Nanobody binding to an NADPH-dependent F420 reductase

The target was the NADPH-dependent F420 reductase of Burkholderia cenocepacia, or possibly one domain of it.

Target sequence: MSQQLGVPVVKAFNSIIASRLADQSKPAGDERRIALPVAGDDLPSRRAIMRLVEALGFDAFDAGSLAESWRQQPGQPAYCTDATRAELRSLLARADREMAKRNRDKATEILAKLPSDYPADQLVRASRIMVGLDKLQPASWFAMLRLAATITLRKQQKRDAAPDSVATPR

Starting nanobody: QVQLVESGGGLVQPGGSLRLSCVASGFTDEIYAMNWFRQAPGKEREFVAGVLSVLDFTYYADSVKGRFTVSRDDAKNTVYLQMNSLKPEDTGVYYCKRPDSRTGKDLWGQGTQVTVSS

The two are predicted to dock like this:
């Protein structure tokens, strides 16, 4: 709880990959501009952070109180999708409170298994197609298959690495 | 006019340290992001680290977390990148980047060379 107002605003935005935050800014009015949800209980602070988001080249989306910030956490539909303003409201509304812990745990586990140099654009494409965006883009389907294959090979490698207790018959 | 100037690059041994500086001039906005990027020979430019002015919030590429630290000196209009535990794969030209709120365009510095070699 101690980090929610400073660090969690950007990490509660943890719906955008750090490298995308650094290189995907666009001018105001661009329809492809990434929208970032801003949640906070103190309205002046929330507004100040929304101004920061706009200054960085992203659309600020008022996402309400910190109690609602779970909608943007790992495993929820908006996470790592680089959603536009037109897309973001629906993605936040589709968040699933009942499965939130399981979805977060699964997403965290998957992300921990990815190589540190996994391309950010490929992860975004995979995330978008999994929530029903970009269905007519072959590259997005390839990105989803690439992610799935990477996860499967990492599970195979973990299972094939037998415990030491199995290693020594006679 | 507006400009960014990087300095502090050089040749270091693996495990060594360098501190890069990015001096900004001509900017009038108080709210900004300053980001460091690097480019190795034959590779695309990649994100390294960044800082937001309002919150002193820093963020890092996974490959440099725990080794690199960004800091600011607002009196000097300077952002620093402290690079510790340097590895050969950190070799490249390091650039700072800042959006110009007046024009909406990104402004890049000229870059400073960092070489990590035994």
């Amino acid at each position: 709880m101690s980090q929610q107002l400073g660090v969690p605003v950007v990490k509660a935005f943890n719906s955008i990959i750090a490298s995308r935050l650094a290189d995907q800014s666009k001018p105001a009015g661009d329809e492809r501009r990434i929208a970032l949800p801003v949640a906070g209980d103190d309205l002046p602070s929330r507004r100040a952070i929304m101004r920061l988001v706009e200054a960085l080249g992203f659309d600020a989306f008022d996402a309400g109180s910190l109690a609602e910030s779970w909608r943007q956490q790992p495993g929820q539909p908006a996470y790592c999708t680089d959603a536009t303003r037109a897309e973001l409201r629906s993605l936040l509304a589709r968040a699933d409170r009942e499965m939130a812990k399981r979805n977060r745990d699964k997403a965290t586990e998957i992300l921990a298994k990815l190589p540190s140099d996994y391309p950010a654009d490929q992860l975004v494409r995979a995330s978008r197609i999994m929530v029903g965006l970009d269905k007519l883009q072959p590259a997005s389907w390839f990105a989803m298959l690439r992610l799935a294959a990477t996860i499967t090979l990492r599970k195979q490698q973990k299972r094939d690495a037998a415990p030491d207790s199995v290693a020594t018959p006679r | 006019q507006v400009q960014l100037v990087e300095s502090g690059g050089g040749l270091v041994q693996p495990g060594g340290s360098l501190r890069l500086s990015c001096v900004a001039s001509g900017f009038t906005d108080e709210i900004y992001a300053m980001n460091w990027f690097r480019q190795a020979p034959g590779k695309e430019r990649e994100f390294v680290a960044g800082v937001l002015s309002v919150l002193d919030f820093t963020y890092y590429a996974d490959s440099v977390k725990g080794r690199f630290t960004v800091s600011r000196d607002d009196a000097k209009n300077t952002v620093y990148l402290q690079m510790n535990s340097l590895k050969p794969e950190d070799t490249g030209v390091y650039y700072c980047k800042r959006p110009d709120s007046r024009t909406g365009k990104d402004l890049w510095g000229q870059g400073t060379q960092v070489t990590v070699s035994s």

The site was largely helical and nonpolar, with target A18, L21 and A22 in one stretch, I49, L52, A55 and L56 in another, and F13 in a loop. Each chain is numbered sequentially, without antibody numbering conventions. Every structure and binding outcome here was computed, and none was measured.

At the start, the binder's framework residues F37 and F47, with N35 in CDR1, gathered around target A22, whose backbone accepted a hydrogen bond from K97 in CDR3. Binder I31, L52 and L55 met the second helical stretch. This nanobody was the first working design.

1. F57W was predicted to bind far more weakly. Binder F57, in CDR2, had no stable target contact, and with tryptophan the nanobody could not be placed reliably. The larger ring may have lacked room, although the contacts did not establish this.

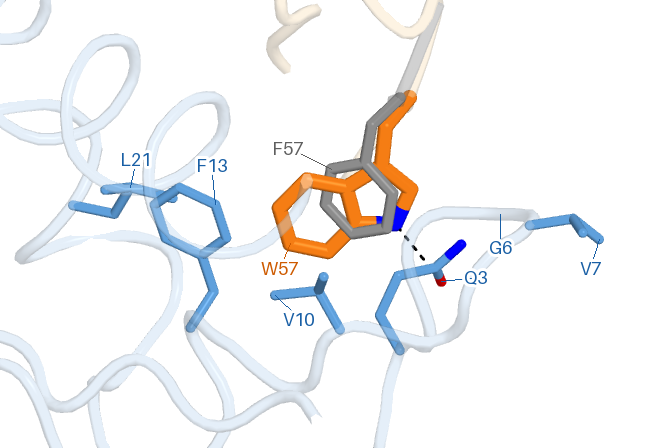
F57W is shown near target V10, F13 and L21, with the old side chain gray, the new one orange and target residues blue. Here and below, any dashes link polar atoms that lie close in one sampled model; the discussion ignores those that don't recur across predictions.

2. For Y32E + N35Q + F57M + D106H, the predicted effect was strongly negative. Binder N35 had rested against target A22, while binder Y32 and D106 had grazed target L56 and S25, respectively. No dependable binding mode emerged. Lengthening N35 may have crowded the helix, but no edit could be blamed individually.

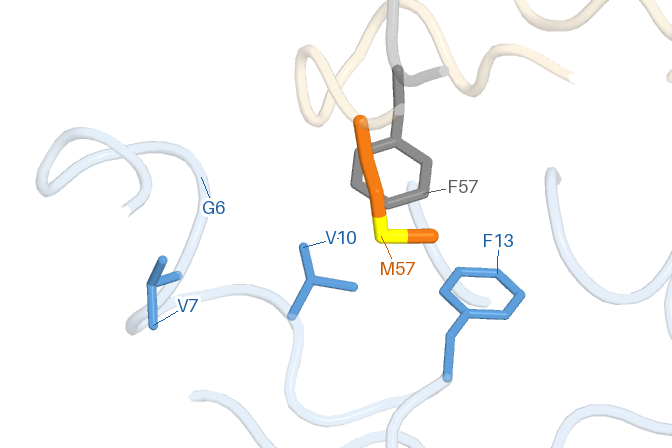
F57M is shown with target G6, V7, V10 and F13.

3. Y59D was computed to be highly unfavorable. The CDR2 tyrosine had lain against target A18 and L21, and the variant's position was uncertain. A short, charged aspartate was probably a poor substitute for a ring covering nonpolar side chains.

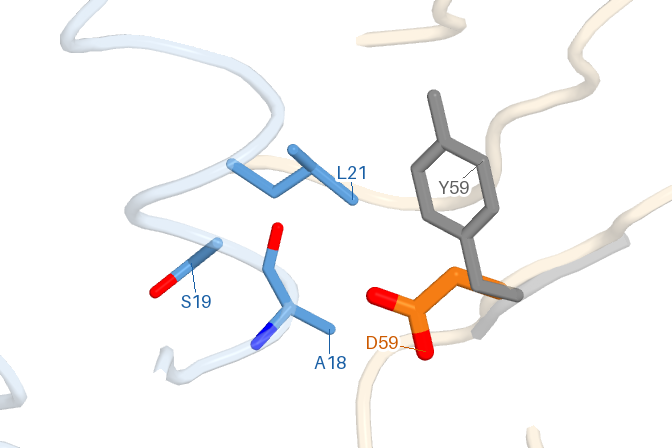
Y59D is laid onto the earlier design's pose beside target A18, S19 and L21.

4. With A33F + N35V + F57E + Y59W, predicted binding was greatly reduced. The edits enlarged binder A33 near target L56 and binder Y59 over target A18 and L21, removed an amide beside target A22, and added a charge to CDR2. Without a reliable complex, their effects remained unexplained.

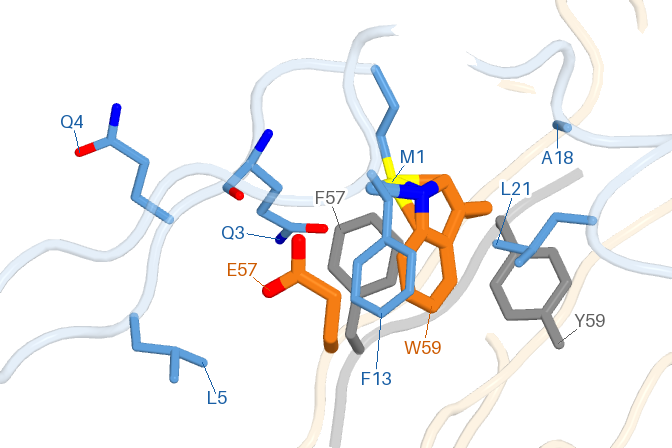
Y59W and F57E appear with target L5, F13, A18 and L21.

5. A33I + L52W + L55Y + Y59F was predicted to destabilize the complex severely. Binder L52 had contacted target L56, and binder L55 had contacted target L52. Exchanging both leucines for aromatics may have overfilled this interface, but the variant had no trustworthy placement and the other edits could have contributed.

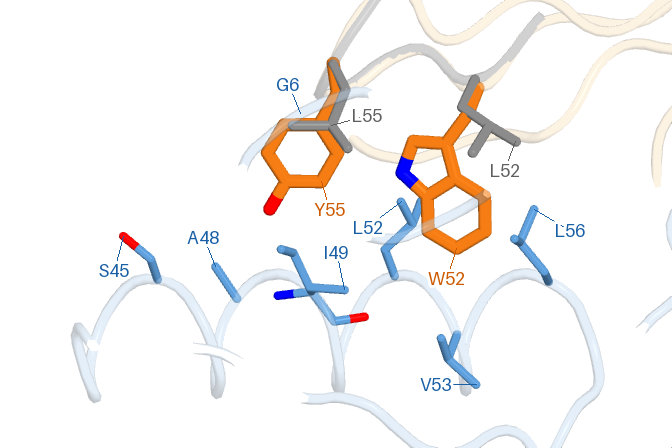
L52W and L55Y are laid onto the earlier design's pose near target I49, L52 and L56.

6. L52Q had a large negative predicted effect. The CDR2 leucine had sat against target L56, and no convincing arrangement was found with glutamine. Since the two side chains are similar in size, the likelier problem was a polar amide facing a hydrophobic surface.

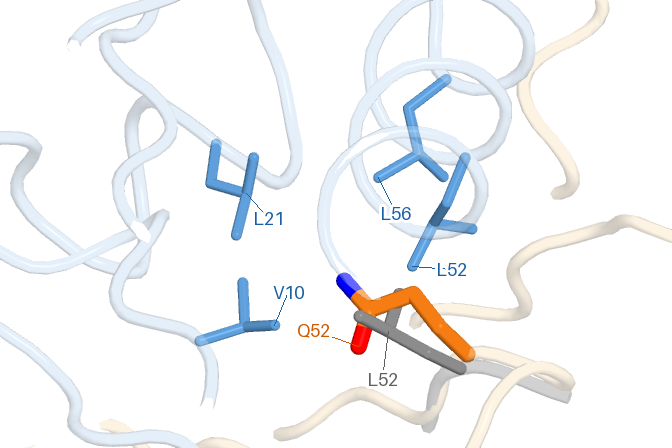
Binder L52Q is shown with target V10, L21, L52 and L56.

7. L52D was predicted to bind much more weakly. The same leucine contact with target L56 gave way to an ill-defined complex. Burying a carboxylate costs it its water shell, so this result also suggested a need for nonpolar character here. The starting nanobody remained the working design.

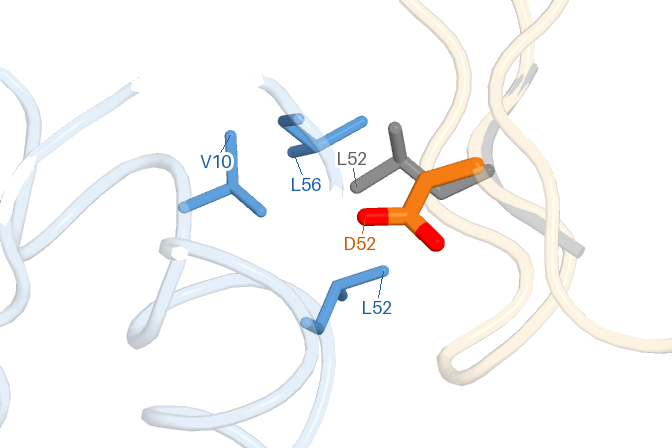
Binder L52D is laid onto the earlier design's pose beside target V10, L52 and L56.

8. A33L was predicted to bind much more tightly. The CDR1 alanine had only brushed target L56, whereas leucine reached both L21 and L56. Binder I31 also gained contact with target L56, and binder F57 with target L21. Leucine plausibly filled a hydrophobic gap between the helical stretches. This variant became the working design.

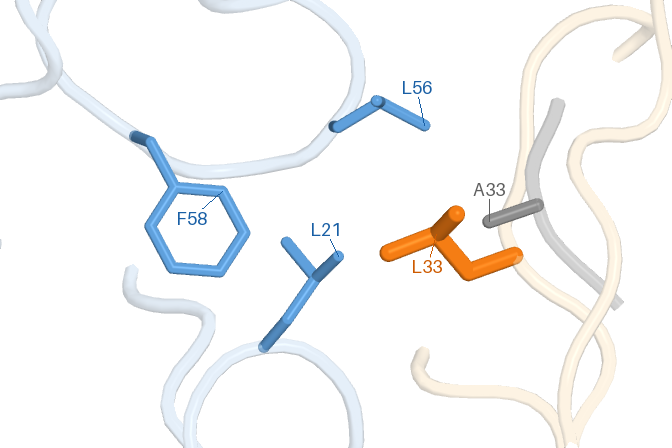
A33L is shown with target L21, L56 and F58.

9. With D56S, predicted binding was improved. Binder D56, in CDR2, had made a glancing contact with target Q3, and serine had no persistent partner. The contacts did not explain the gain, though removing a charge near the interface may have helped. The edit was carried forward with A33L.

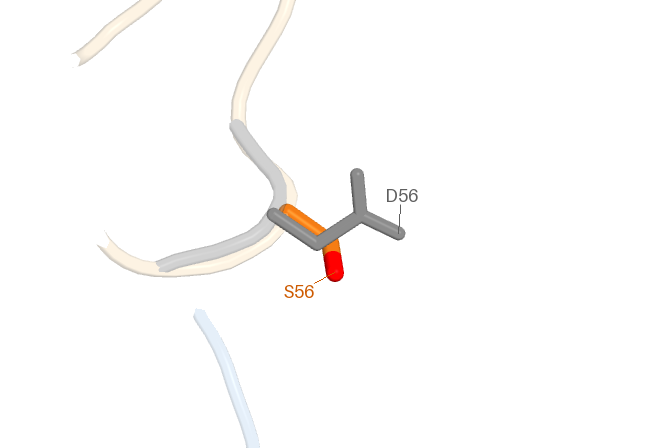
Binder D56S is shown with no target residue close enough to draw.

10. L52S + Y59L + P99L + S101A was computed to be very unfavorable. In the working design, binder L52 met target L52 and L56, binder Y59 covered target A18 and L21, and the two CDR3 residues made only faint contacts. The variant could not be positioned with confidence. Serine at 52 was a reasonable suspect, given the earlier polar replacements, but was not tested alone.

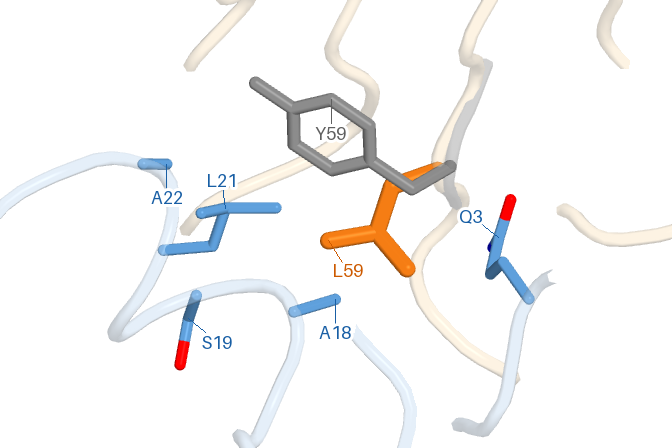
Y59L is laid onto the earlier design's pose near target A18, L21 and A22.

11. For F57V + Y59W + R102I + T103L, predicted binding was sharply reduced. Binder F57 by now lay among target Q3, L5, F13 and L21, while binder R102 and T103 only skimmed target P27. No reliable complex resulted. Losing the ring at 57 or enlarging the one at 59 could have disturbed the fit around target L21.

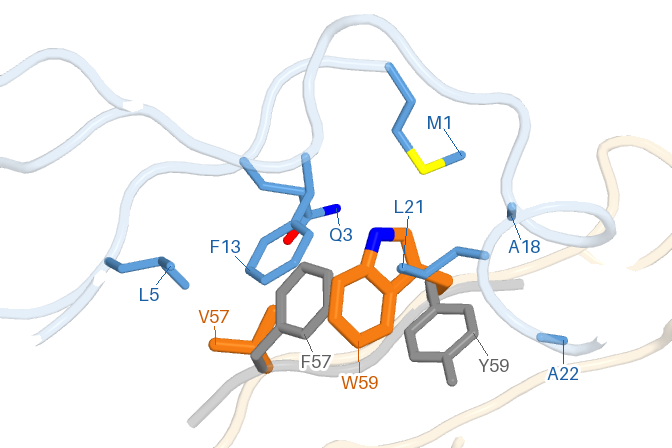
Y59W and F57V appear with target L5, F13, A18 and L21.

12. Y32R was predicted to destabilize the complex greatly. This CDR1 tyrosine had only marginal contact with target L56, too little to explain why the variant lacked a clear binding mode. The ring may have supported the loop's shape, or charge may have been poorly tolerated there.

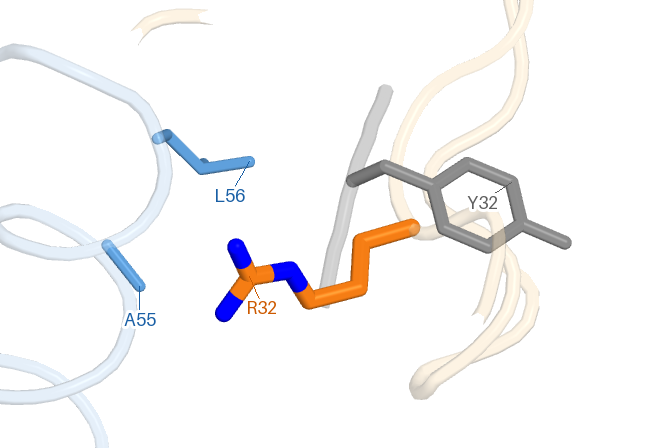
Y32R is shown with target A55 and L56.

13. T103E left predicted binding essentially unchanged. The CDR3 threonine had grazed target P27, and glutamate made no lasting contact. Its charge probably stayed in solvent at the interface's edge. The edit was not kept.

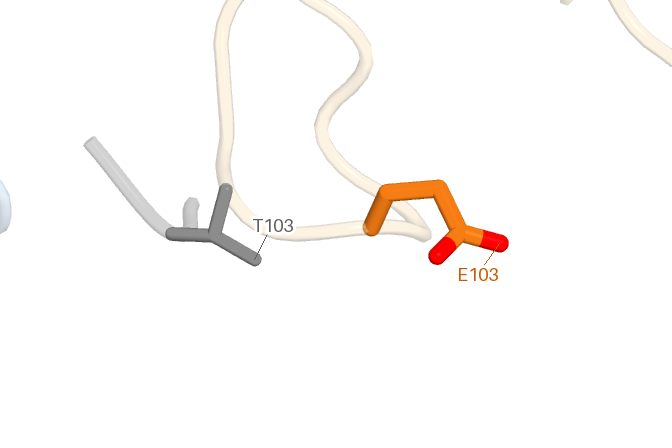
T103E is shown with the old binder laid onto the new pose and no target residue close enough to draw.

14. Y59F had a negative predicted effect. Phenylalanine still covered target A18 and L21 and also reached A22, but binder F57 lost its contact with target Q3. The tyrosine hydroxyl thus seemed to matter, perhaps indirectly, since no hydrogen bond from it to the target was identified. Y59 stayed.

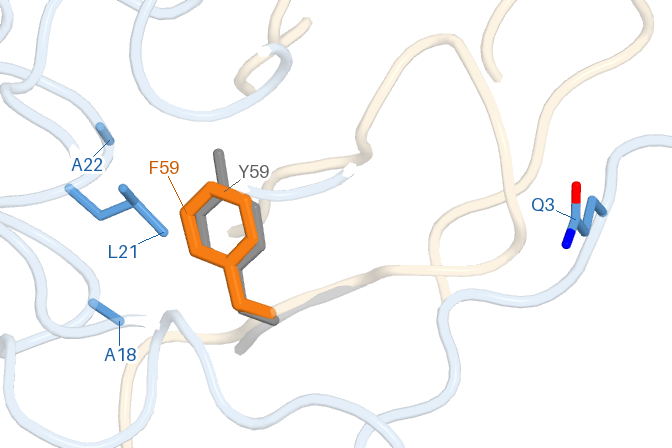
Y59F is shown with target Q3, A18, L21 and A22.

15. L33A + L52I + V54P + F57Y was predicted to stabilize the complex. Binder I52 kept target L56 and exchanged target L52 for F13, while binder Y57 retained only F13 among its predecessor's partners. Binder L55 gained target I49 and L52, and binder Y59 gained target A22. Meanwhile, the restored A33 only brushed target L56, and binder N35 lost a hydrogen bond to the target A22 backbone. Binder P54, like the valine before it, scarcely reached target L52. Proline restricts the backbone, so a reseated CDR2 may have offset the loss of L33, but no edit could be credited alone. All four entered the working design.

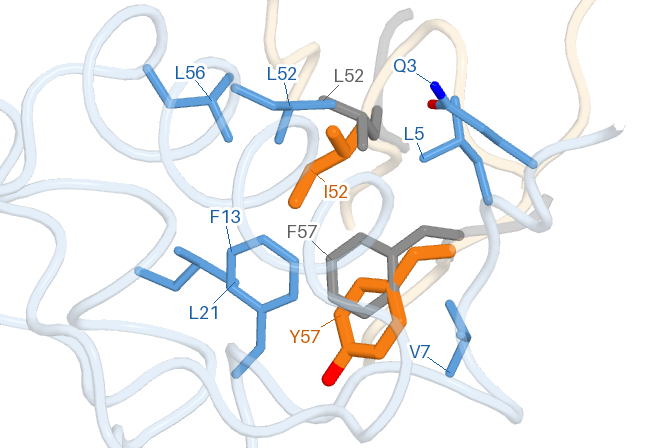
Binder F57Y and L52I appear with target F13, L21, L52 and L56.

16. P99G was computed to be about neutral. The CDR3 proline had lightly touched target A22 and S25, whereas glycine had no steady partner. Binder S101 lost its hydrogen bond to the target A55 backbone and its contact with L56, while binder L55 gained target L5, possibly in compensation. P99 was retained.

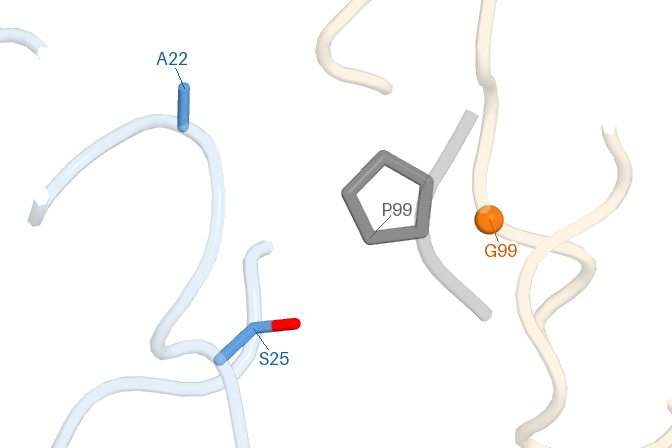
P99G is shown with target A22 and S25.

17. With S101V, predicted binding was roughly unchanged. Valine gave up the serine's hydrogen bond to the target A55 backbone but lay against target L56 and G57. Added nonpolar contact may have balanced the lost bond. The edit was not carried forward.

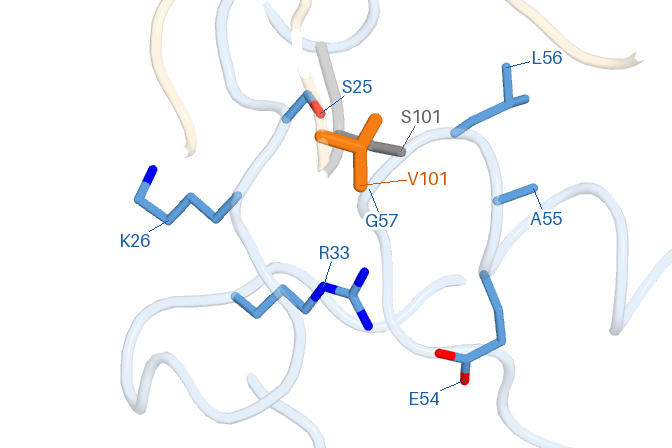
S101V is shown with target A55, L56 and G57.

The best design overall was variant 15, which differed from the start by L52I + V54P + D56S + F57Y. It was predicted to bind far more tightly than the starting nanobody, and its interface was modelled with confidence.

Final nanobody: QVQLVESGGGLVQPGGSLRLSCVASGFTDEIYAMNWFRQAPGKEREFVAGVISPLSYTYYADSVKGRFTVSRDDAKNTVYLQMNSLKPEDTGVYYCKRPDSRTGKDLWGQGTQVTVSS

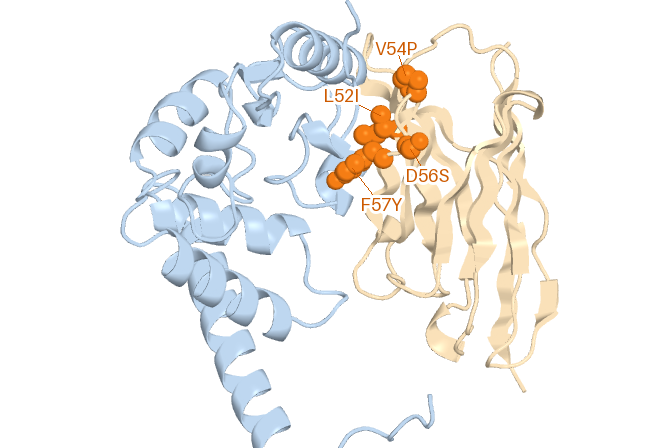
The whole final complex is shown with the target pale blue, the binder pale orange and side chains that differ from the start as orange spheres.

The predictions favored a mostly hydrophobic binder face spanning both helical stretches. Binder N35 and the aromatic F37, F47 and Y59 covered the region from target A18 to A22, with binder K97 supplying a backbone hydrogen bond. Aliphatic binder I31, I52 and L55 covered the region from target I49 to L56, and binder I52 and Y57 met target F13. Positions 31, 37, 47 and 97 were never varied, so their roles rested on modelled contacts alone.

On the binder, the favored choices were leucine or isoleucine at 52, phenylalanine or tyrosine at 57, tyrosine at 59, and serine over aspartate at 56. Leucine at 33 helped greatly with the original CDR2, but alanine sufficed in the remodelled design. The predictions argued against polar or charged residues at 52, tryptophan at 57, arginine at 32, and aspartate or even phenylalanine at 59. Single edits at 99, 101 and 103 in CDR3 made little computed difference.